User: How does a small helical binder cover a stretch of oily side chains bordered by charges? The site is on an ArsR/SmtB family transcription factor from Actinomycetes.

Target: MSTSVFRAVADPHRRQLLDALREQGDQSLGTLCHGLPITRQAASKHLAVLEDAGLVRVRTDGRQRLHSLDAQPLADLAAWLATYSTFWTERLDTLEDRLLQETRATRDDYSHD

Starting binder: SEDLEIIIALMEVLEYNRDRVYELKERAKRSGLDPEVAEELMMSLDEIQEELEAMDEILRLLREVFEDQ

This is the structural model for those sequences.
Amino acid sequence: MSTSVFRAVADPHRRQLLDALREQGDQSLGTLCHGLPITRQAASKHLAVLEDAGLVRVRTDGRQRLHSLDAQPLADLAAWLATYSTFWTERLDTLEDRLLQETRATRDDYSHD
Amino acid sequence: SEDLEIIIALMEVLEYNRDRVYELKERAKRSGLDPEVAEELMMSLDEIQEELEAMDEILRLLREVFEDQ
């Protein structure tokens, strides 16, 4: 499930929506759009993605749909990212080794003047 | 919290690896490599850089969320 949460937060607008919910608490779609540079239609689509990922809960309060942040999937994401972080180090180690090898090959090439 | 500690540690790893990307890009430019090889290395480093920048943005959100907890 961490991959689904990761994809949900990869979009900067969805991060802005989550940040607004974190700061301001439960919000209607209209209130969320007022503070953000996105259309109501775009915000509605983003909120649906966030709800499907478990990051947003929705409740009806009279005529309003109120959206709130659920932080639990973010804790799971943090743990997943901890395991992912070794991949950057390994990839950079591989690229560094390749750079060293190519530098040696370049110096051995007599056409390199 | 444990979650906040993990997030802060990850942000430190990201900073270290972003510095490594910058250093490797500079080394690739200075090494006199075949232009095609240098371009391939630069593209691979750019991909990692983009991933690290995206992760940094995500970790900043997570840090703020768990600091409020």

Advisor: It lays two helices along the site, offering nonpolar and charged side chains of its own. All structures and outcomes here are model predictions, untested by experiment. Each mutant alters the binder and is compared with the reference, the best design so far.

User: Ala54, in the second helix, has no steady target contact. Hypothetically, would Ala54Glu make binding worse or better?

Advisor: Better, by prediction, so it becomes the reference. Glu54 only grazes target Ala10, which hardly explains the gain.

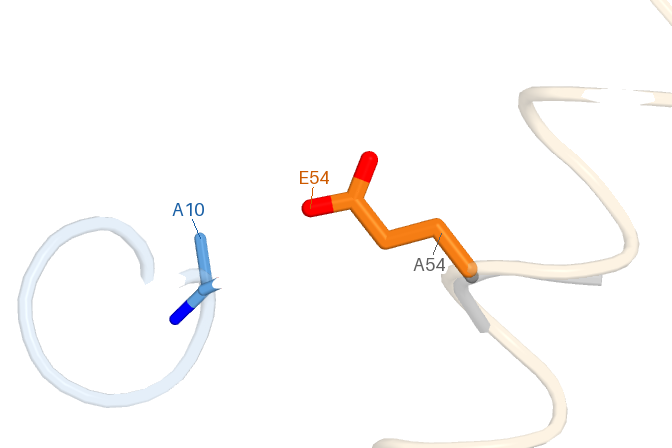
Ala54Glu beside target Ala10, with the old side chain gray, the new one orange and target residues blue. The close-ups each come from a single predicted structure, whose polar contacts are dashed; the description keeps to bonds found in a majority of the models.

User: Leu61 lies against target Arg15, Leu18 and Asp19. Does Leu61Phe improve recognition?

Advisor: Yes, predicted recognition improves, and the mutation is kept. Phe61 retains those partners and adds target Val9 and Leu74. The ring probably fills spare nonpolar space, though a few contacts elsewhere lapse.

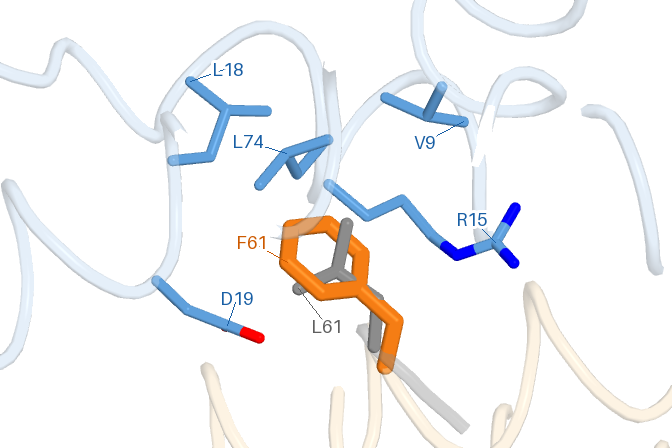
Leu61Phe with target Val9, Arg15, Leu18, Asp19 and Leu74.

User: Asp68 forms a salt bridge with target Arg22. Up, down or flat for Asp68Ser?

Advisor: Flat, as modelled, so Asp68 stays. Serine merely brushes Arg22, suggesting that this bridge at the binder's tip adds little.

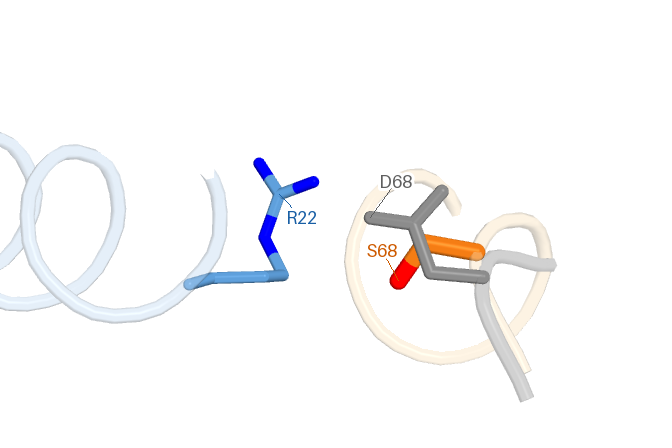
Asp68Ser with target Arg22.

User: Leu24, in the first helix, meets target Leu92 and Glu96. Would Leu24Ala be a step backward?

Advisor: No, the prediction is more like standing still, and Leu24 remains. Alanine just skims target Leu99, and binder Arg27 loses its bridge to target Glu96. Both old interactions appear dispensable.

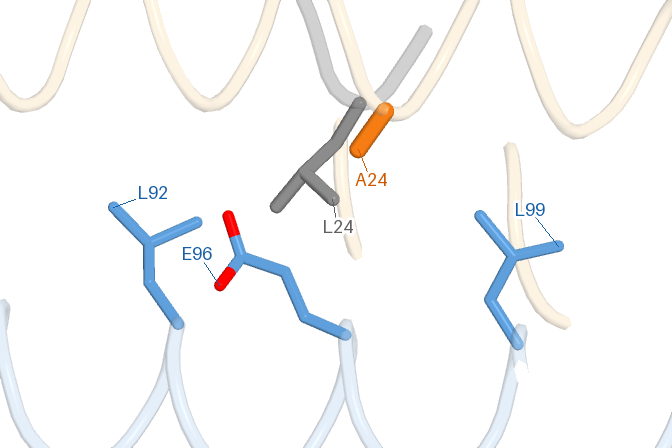
Leu24Ala with target Leu92, Glu96 and Leu99.

User: Val13 grazes target Ser85, Glu40 pairs with target Arg98, and Leu62 rests on target Leu74 and Leu77. Would Val13Ala/Glu40Ala/Leu62Gln bind worse or better?

Advisor: Far worse, by prediction, so the reference stands. Neither alanine holds a contact. Gln62 touches Leu74 and hydrogen-bonds to its backbone, but loses Leu77. A polar amide among leucines may be costly, though these mutations cannot be separated.

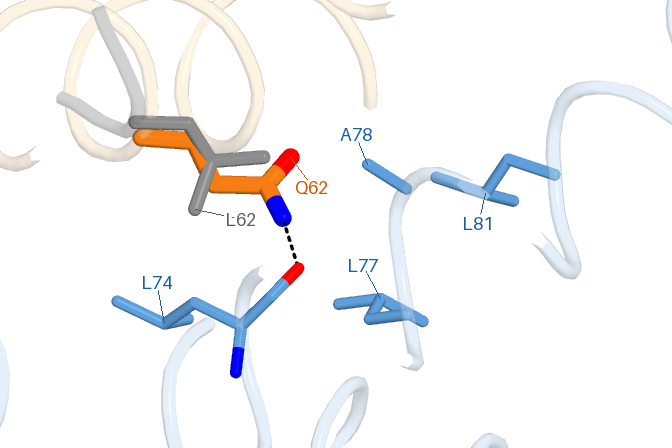
Leu62Gln with target Leu74, Leu77, Ala78 and Leu81.

User: Ile58 contacts target Phe6, Val9 and Ala10, and Leu62 again has target Leu74 and Leu77. Does Ile58Val/Leu62Met improve recognition?

Advisor: Yes, computed recognition improves, and both carry forward. Val58 keeps all three partners, while Met62 adds target Ala78 to the two leucines. Flexible methionine may fit this patch more closely, but either mutation could be responsible.

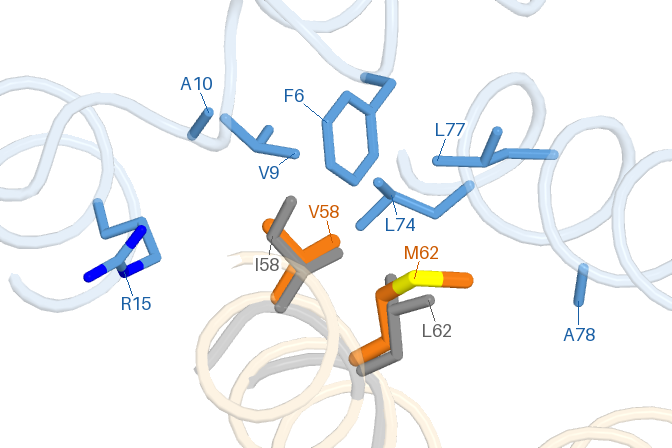
Ile58Val/Leu62Met with target Phe6, Val9, Ala10, Leu74, Leu77 and Ala78.

User: Ile7 lightly touches target Ala78. Up, down or flat for Ile7Thr?

Advisor: Predicted binding is flat, and Ile7 stays. Threonine touches Ala78 just as lightly, so there is probably little packing to lose.

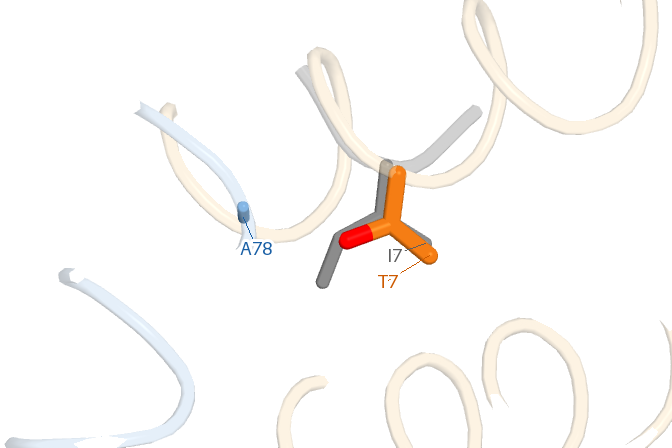
Ile7Thr with target Ala78.

User: Met62 sits against target Leu74, Leu77 and Ala78. Would Met62Phe be a step backward?

Advisor: Yes, predicted binding worsens sharply, so Met62 stays. Phenylalanine reaches the same residues, but binder Glu54 and Val58 both lose target Ala10. The rigid ring may be too bulky here, levering the helix away.

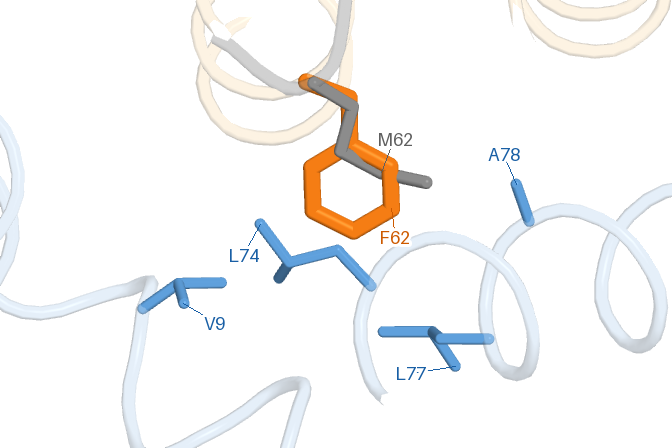
Met62Phe with target Val9, Leu74, Leu77 and Ala78.

User: Glu40 bridges to target Arg98, and Leu59 brushes target Leu81. Would Glu40Asp/Leu59His bind worse or better?

Advisor: Neither, by prediction, so neither is adopted. Asp40 keeps the bridge, and His59 has no steady contact. Preserving the charge and dropping a marginal contact plausibly changes little.

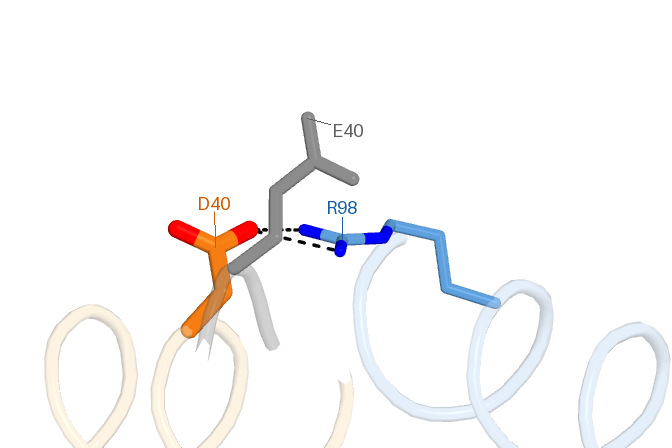
Glu40Asp with target Arg98.

User: Ile6 leans on target Ala78. Does Ile6Leu improve recognition?

Advisor: No, modelled recognition is unaffected, and Ile6 remains. Leucine covers Ala78 too, so the branching seems unimportant.

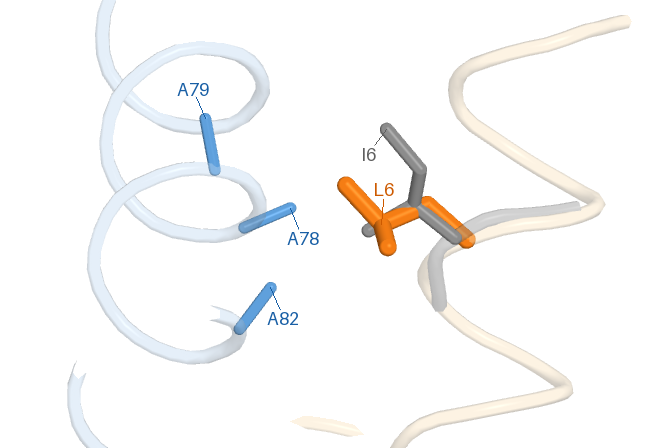
Ile6Leu with target Ala78, Ala79 and Ala82.

User: Val21 meets target Leu92. Up, down or flat for Val21Ile?

Advisor: Flat in the model, so Val21 stays. Isoleucine holds Leu92 while binder Leu24 loses it, perhaps trading one contact for another.

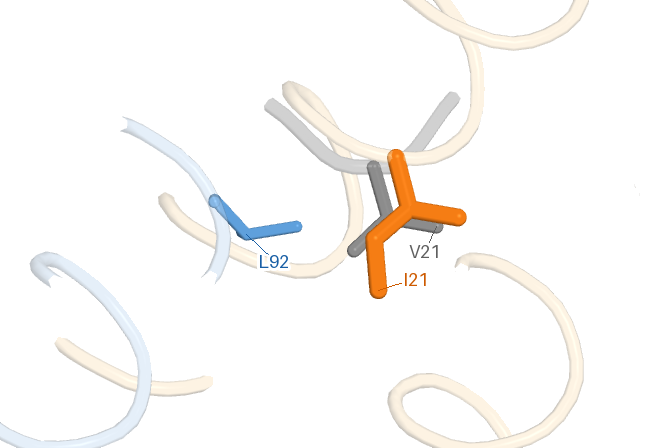
Val21Ile with target Leu92.

User: Gly32, in the loop, skims target Thr106 and Tyr110, and Glu54 now lies against target Phe6 and Ala10. Would Gly32Leu/Glu54Tyr be a step backward?

Advisor: Yes, predicted binding worsens, and the reference holds. Leu32 makes a backbone hydrogen bond to Thr106, but Tyr54 has no steady contact. Lost packing at 54 or a loop strained without glycine could account for it.

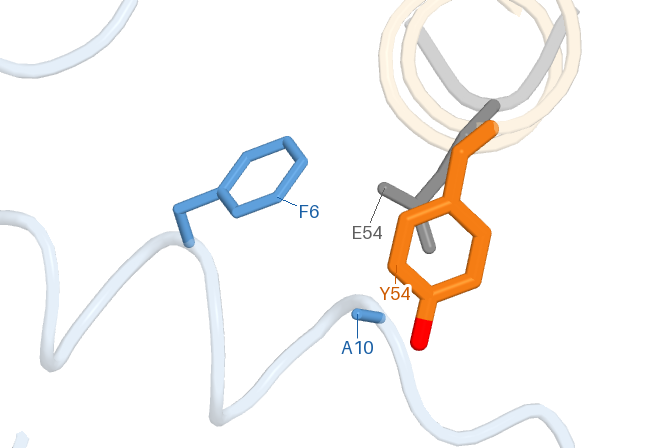
Glu54Tyr with target Phe6 and Ala10.

User: Ala28 grazes target Leu99, Leu33 contacts target Glu102, and Leu52 contacts target Trp88. Would Ala28Thr/Leu33Phe/Leu52Asn bind worse or better?

Advisor: Better, by prediction, and all three join the reference. Thr28 still grazes Leu99, while Phe33 spans Leu99 and Glu102. Asn52 leaves Trp88, which binder Leu10 and Val13 now reach. The added ring or the repacking around tryptophan may help, but neither is isolated.

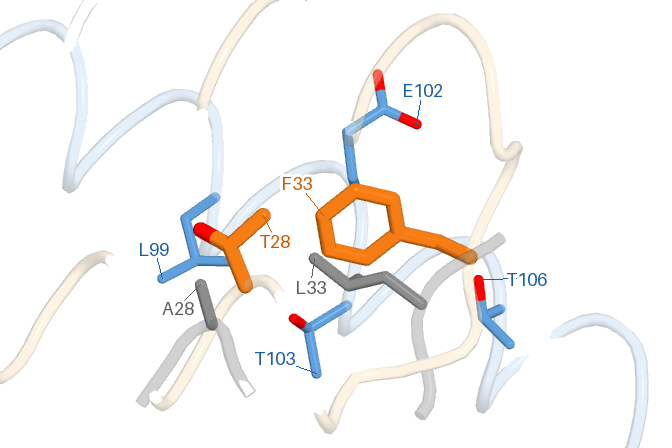
Leu33Phe and Ala28Thr with target Leu99, Glu102, Thr103 and Thr106.

User: Met11 has no steady contact. Arg20 touches target Leu92 and bridges to target Asp93 and Glu96, while Asp68 pairs with target Arg22. Does Met11Leu/Arg20Thr/Asp68Ser improve recognition?

Advisor: No, predicted recognition is unaffected, so none is kept. Leu11 stays off the target, and Thr20 and Ser68 touch Leu92 and Arg22 respectively, without salt bridges. Those bridges may matter little, although new ones, from binder Glu40 to target Arg98 and binder Glu54 to target Arg7, could compensate.

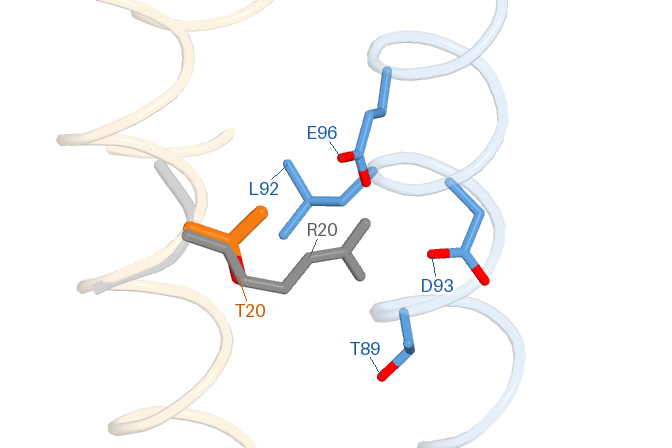
Arg20Thr with target Thr89, Leu92, Asp93 and Glu96.

User: Glu64 bridges to target Arg22 but sits near the like charge of target Asp19. Up, down or flat for Glu64Gly?

Advisor: Flat, as computed, and Glu64 stays. Glycine's backbone hydrogen-bonds to Arg22. Removing an attraction and a repulsion together may roughly cancel.

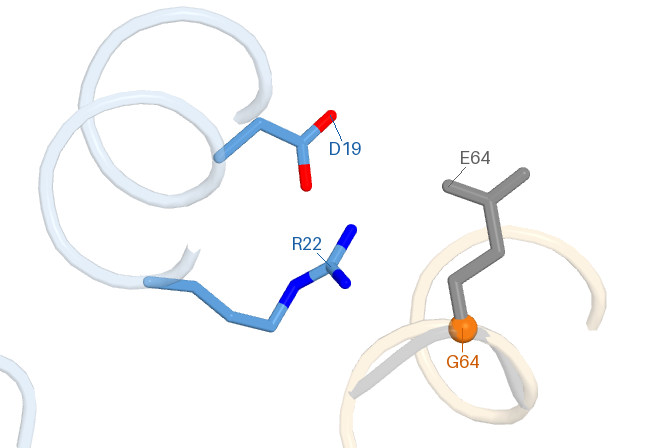
Glu64Gly with target Asp19 and Arg22.

User: Asn17 touches target Leu92, Phe33 spans target Leu99 and Glu102, and Glu39 has no steady contact. Would Asn17Asp/Phe33Leu/Glu39Arg be a step backward?

Advisor: No, predicted binding stands still, as does the reference. Asp17 keeps Leu92, Arg39 stays clear of the target, and Leu33 retains only Glu102. This casts doubt on the ring at 33 as the sole source of the earlier gain.

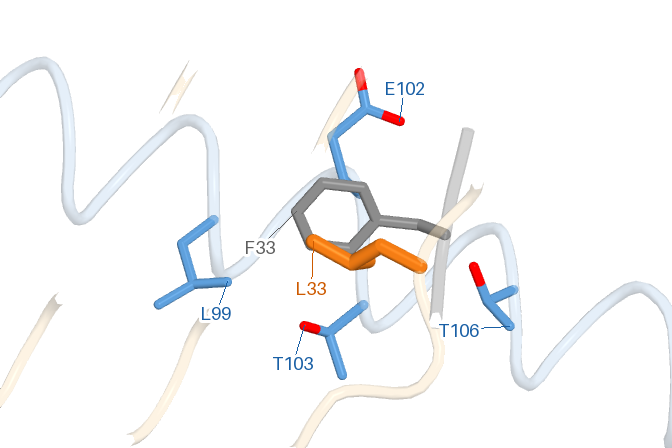
Phe33Leu with target Leu99, Glu102, Thr103 and Thr106.

User: Leu14 rests on target Trp88, and Ser31 brushes target Leu99 and Thr103. Would Leu14Val/Ser31Ala bind worse or better?

Advisor: Worse, by prediction, so both are dropped. Ala31 grazes target Thr106, Val14 has no steady contact, and binder Leu10 also loses Trp88. Uncovering the tryptophan is a plausible cause, though Ser31Ala may contribute.

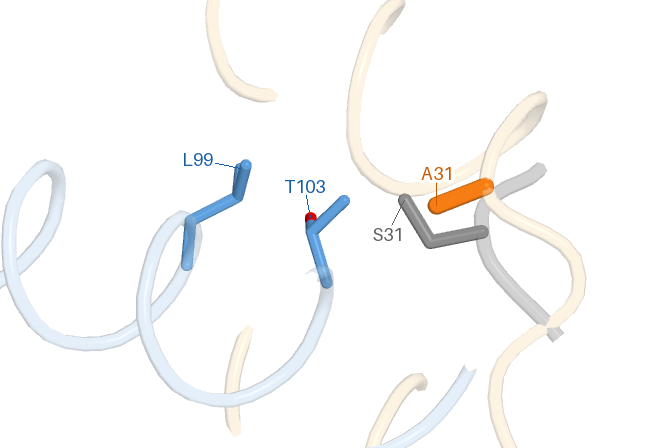
Ser31Ala with target Leu99 and Thr103.

User: Which design comes out best overall?

Advisor: The one carrying Ala28Thr/Leu33Phe/Leu52Asn/Ala54Glu/Ile58Val/Leu61Phe/Leu62Met. It is predicted to bind far better than the start, with a confidently modelled interface.

Final binder: SEDLEIIIALMEVLEYNRDRVYELKERTKRSGFDPEVAEELMMSLDEIQEENEEMDEVLRFMREVFEDQ

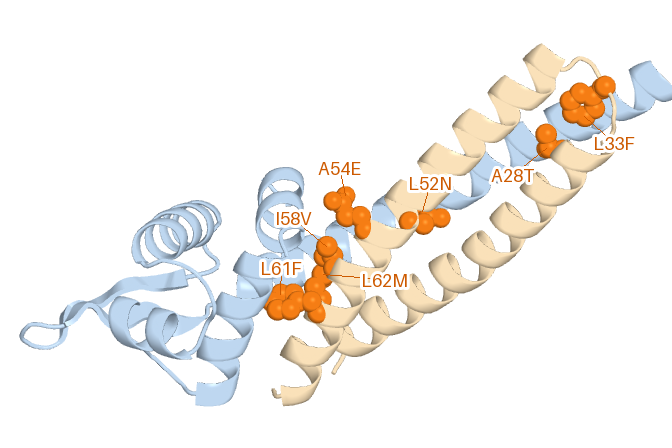
The final complex, with the target pale blue, the binder pale orange and side chains that differ from the start as orange spheres.

User: What does this target want from a binder?

Advisor: The predictions favor well-fitted nonpolar packing. On the binder's second helix, that means phenylalanine at 61 against target Val9, Arg15 and Leu18, and flexible methionine at 62 against target Leu74, Leu77 and Ala78, alongside valine at 58 over target Phe6 and Ala10. Glutamate is preferred to alanine at 54, for unclear reasons.

On the first helix, they favor keeping leucines at 10 and 14, which join Val13 around target Trp88. Binder Leu41, Leu45 and Ile48 cover target Leu92, Leu95 and Leu99 between them, though no mutant probes their importance. The salt bridges from binder positions 20, 64 and 68 look negotiable.

The clearest thing to avoid is phenylalanine at 62. Glutamine there, tyrosine at 54, leucine at 32 and the shorter valine at 14 are also suspect, though each is predicted to weaken binding only in the company of other mutations.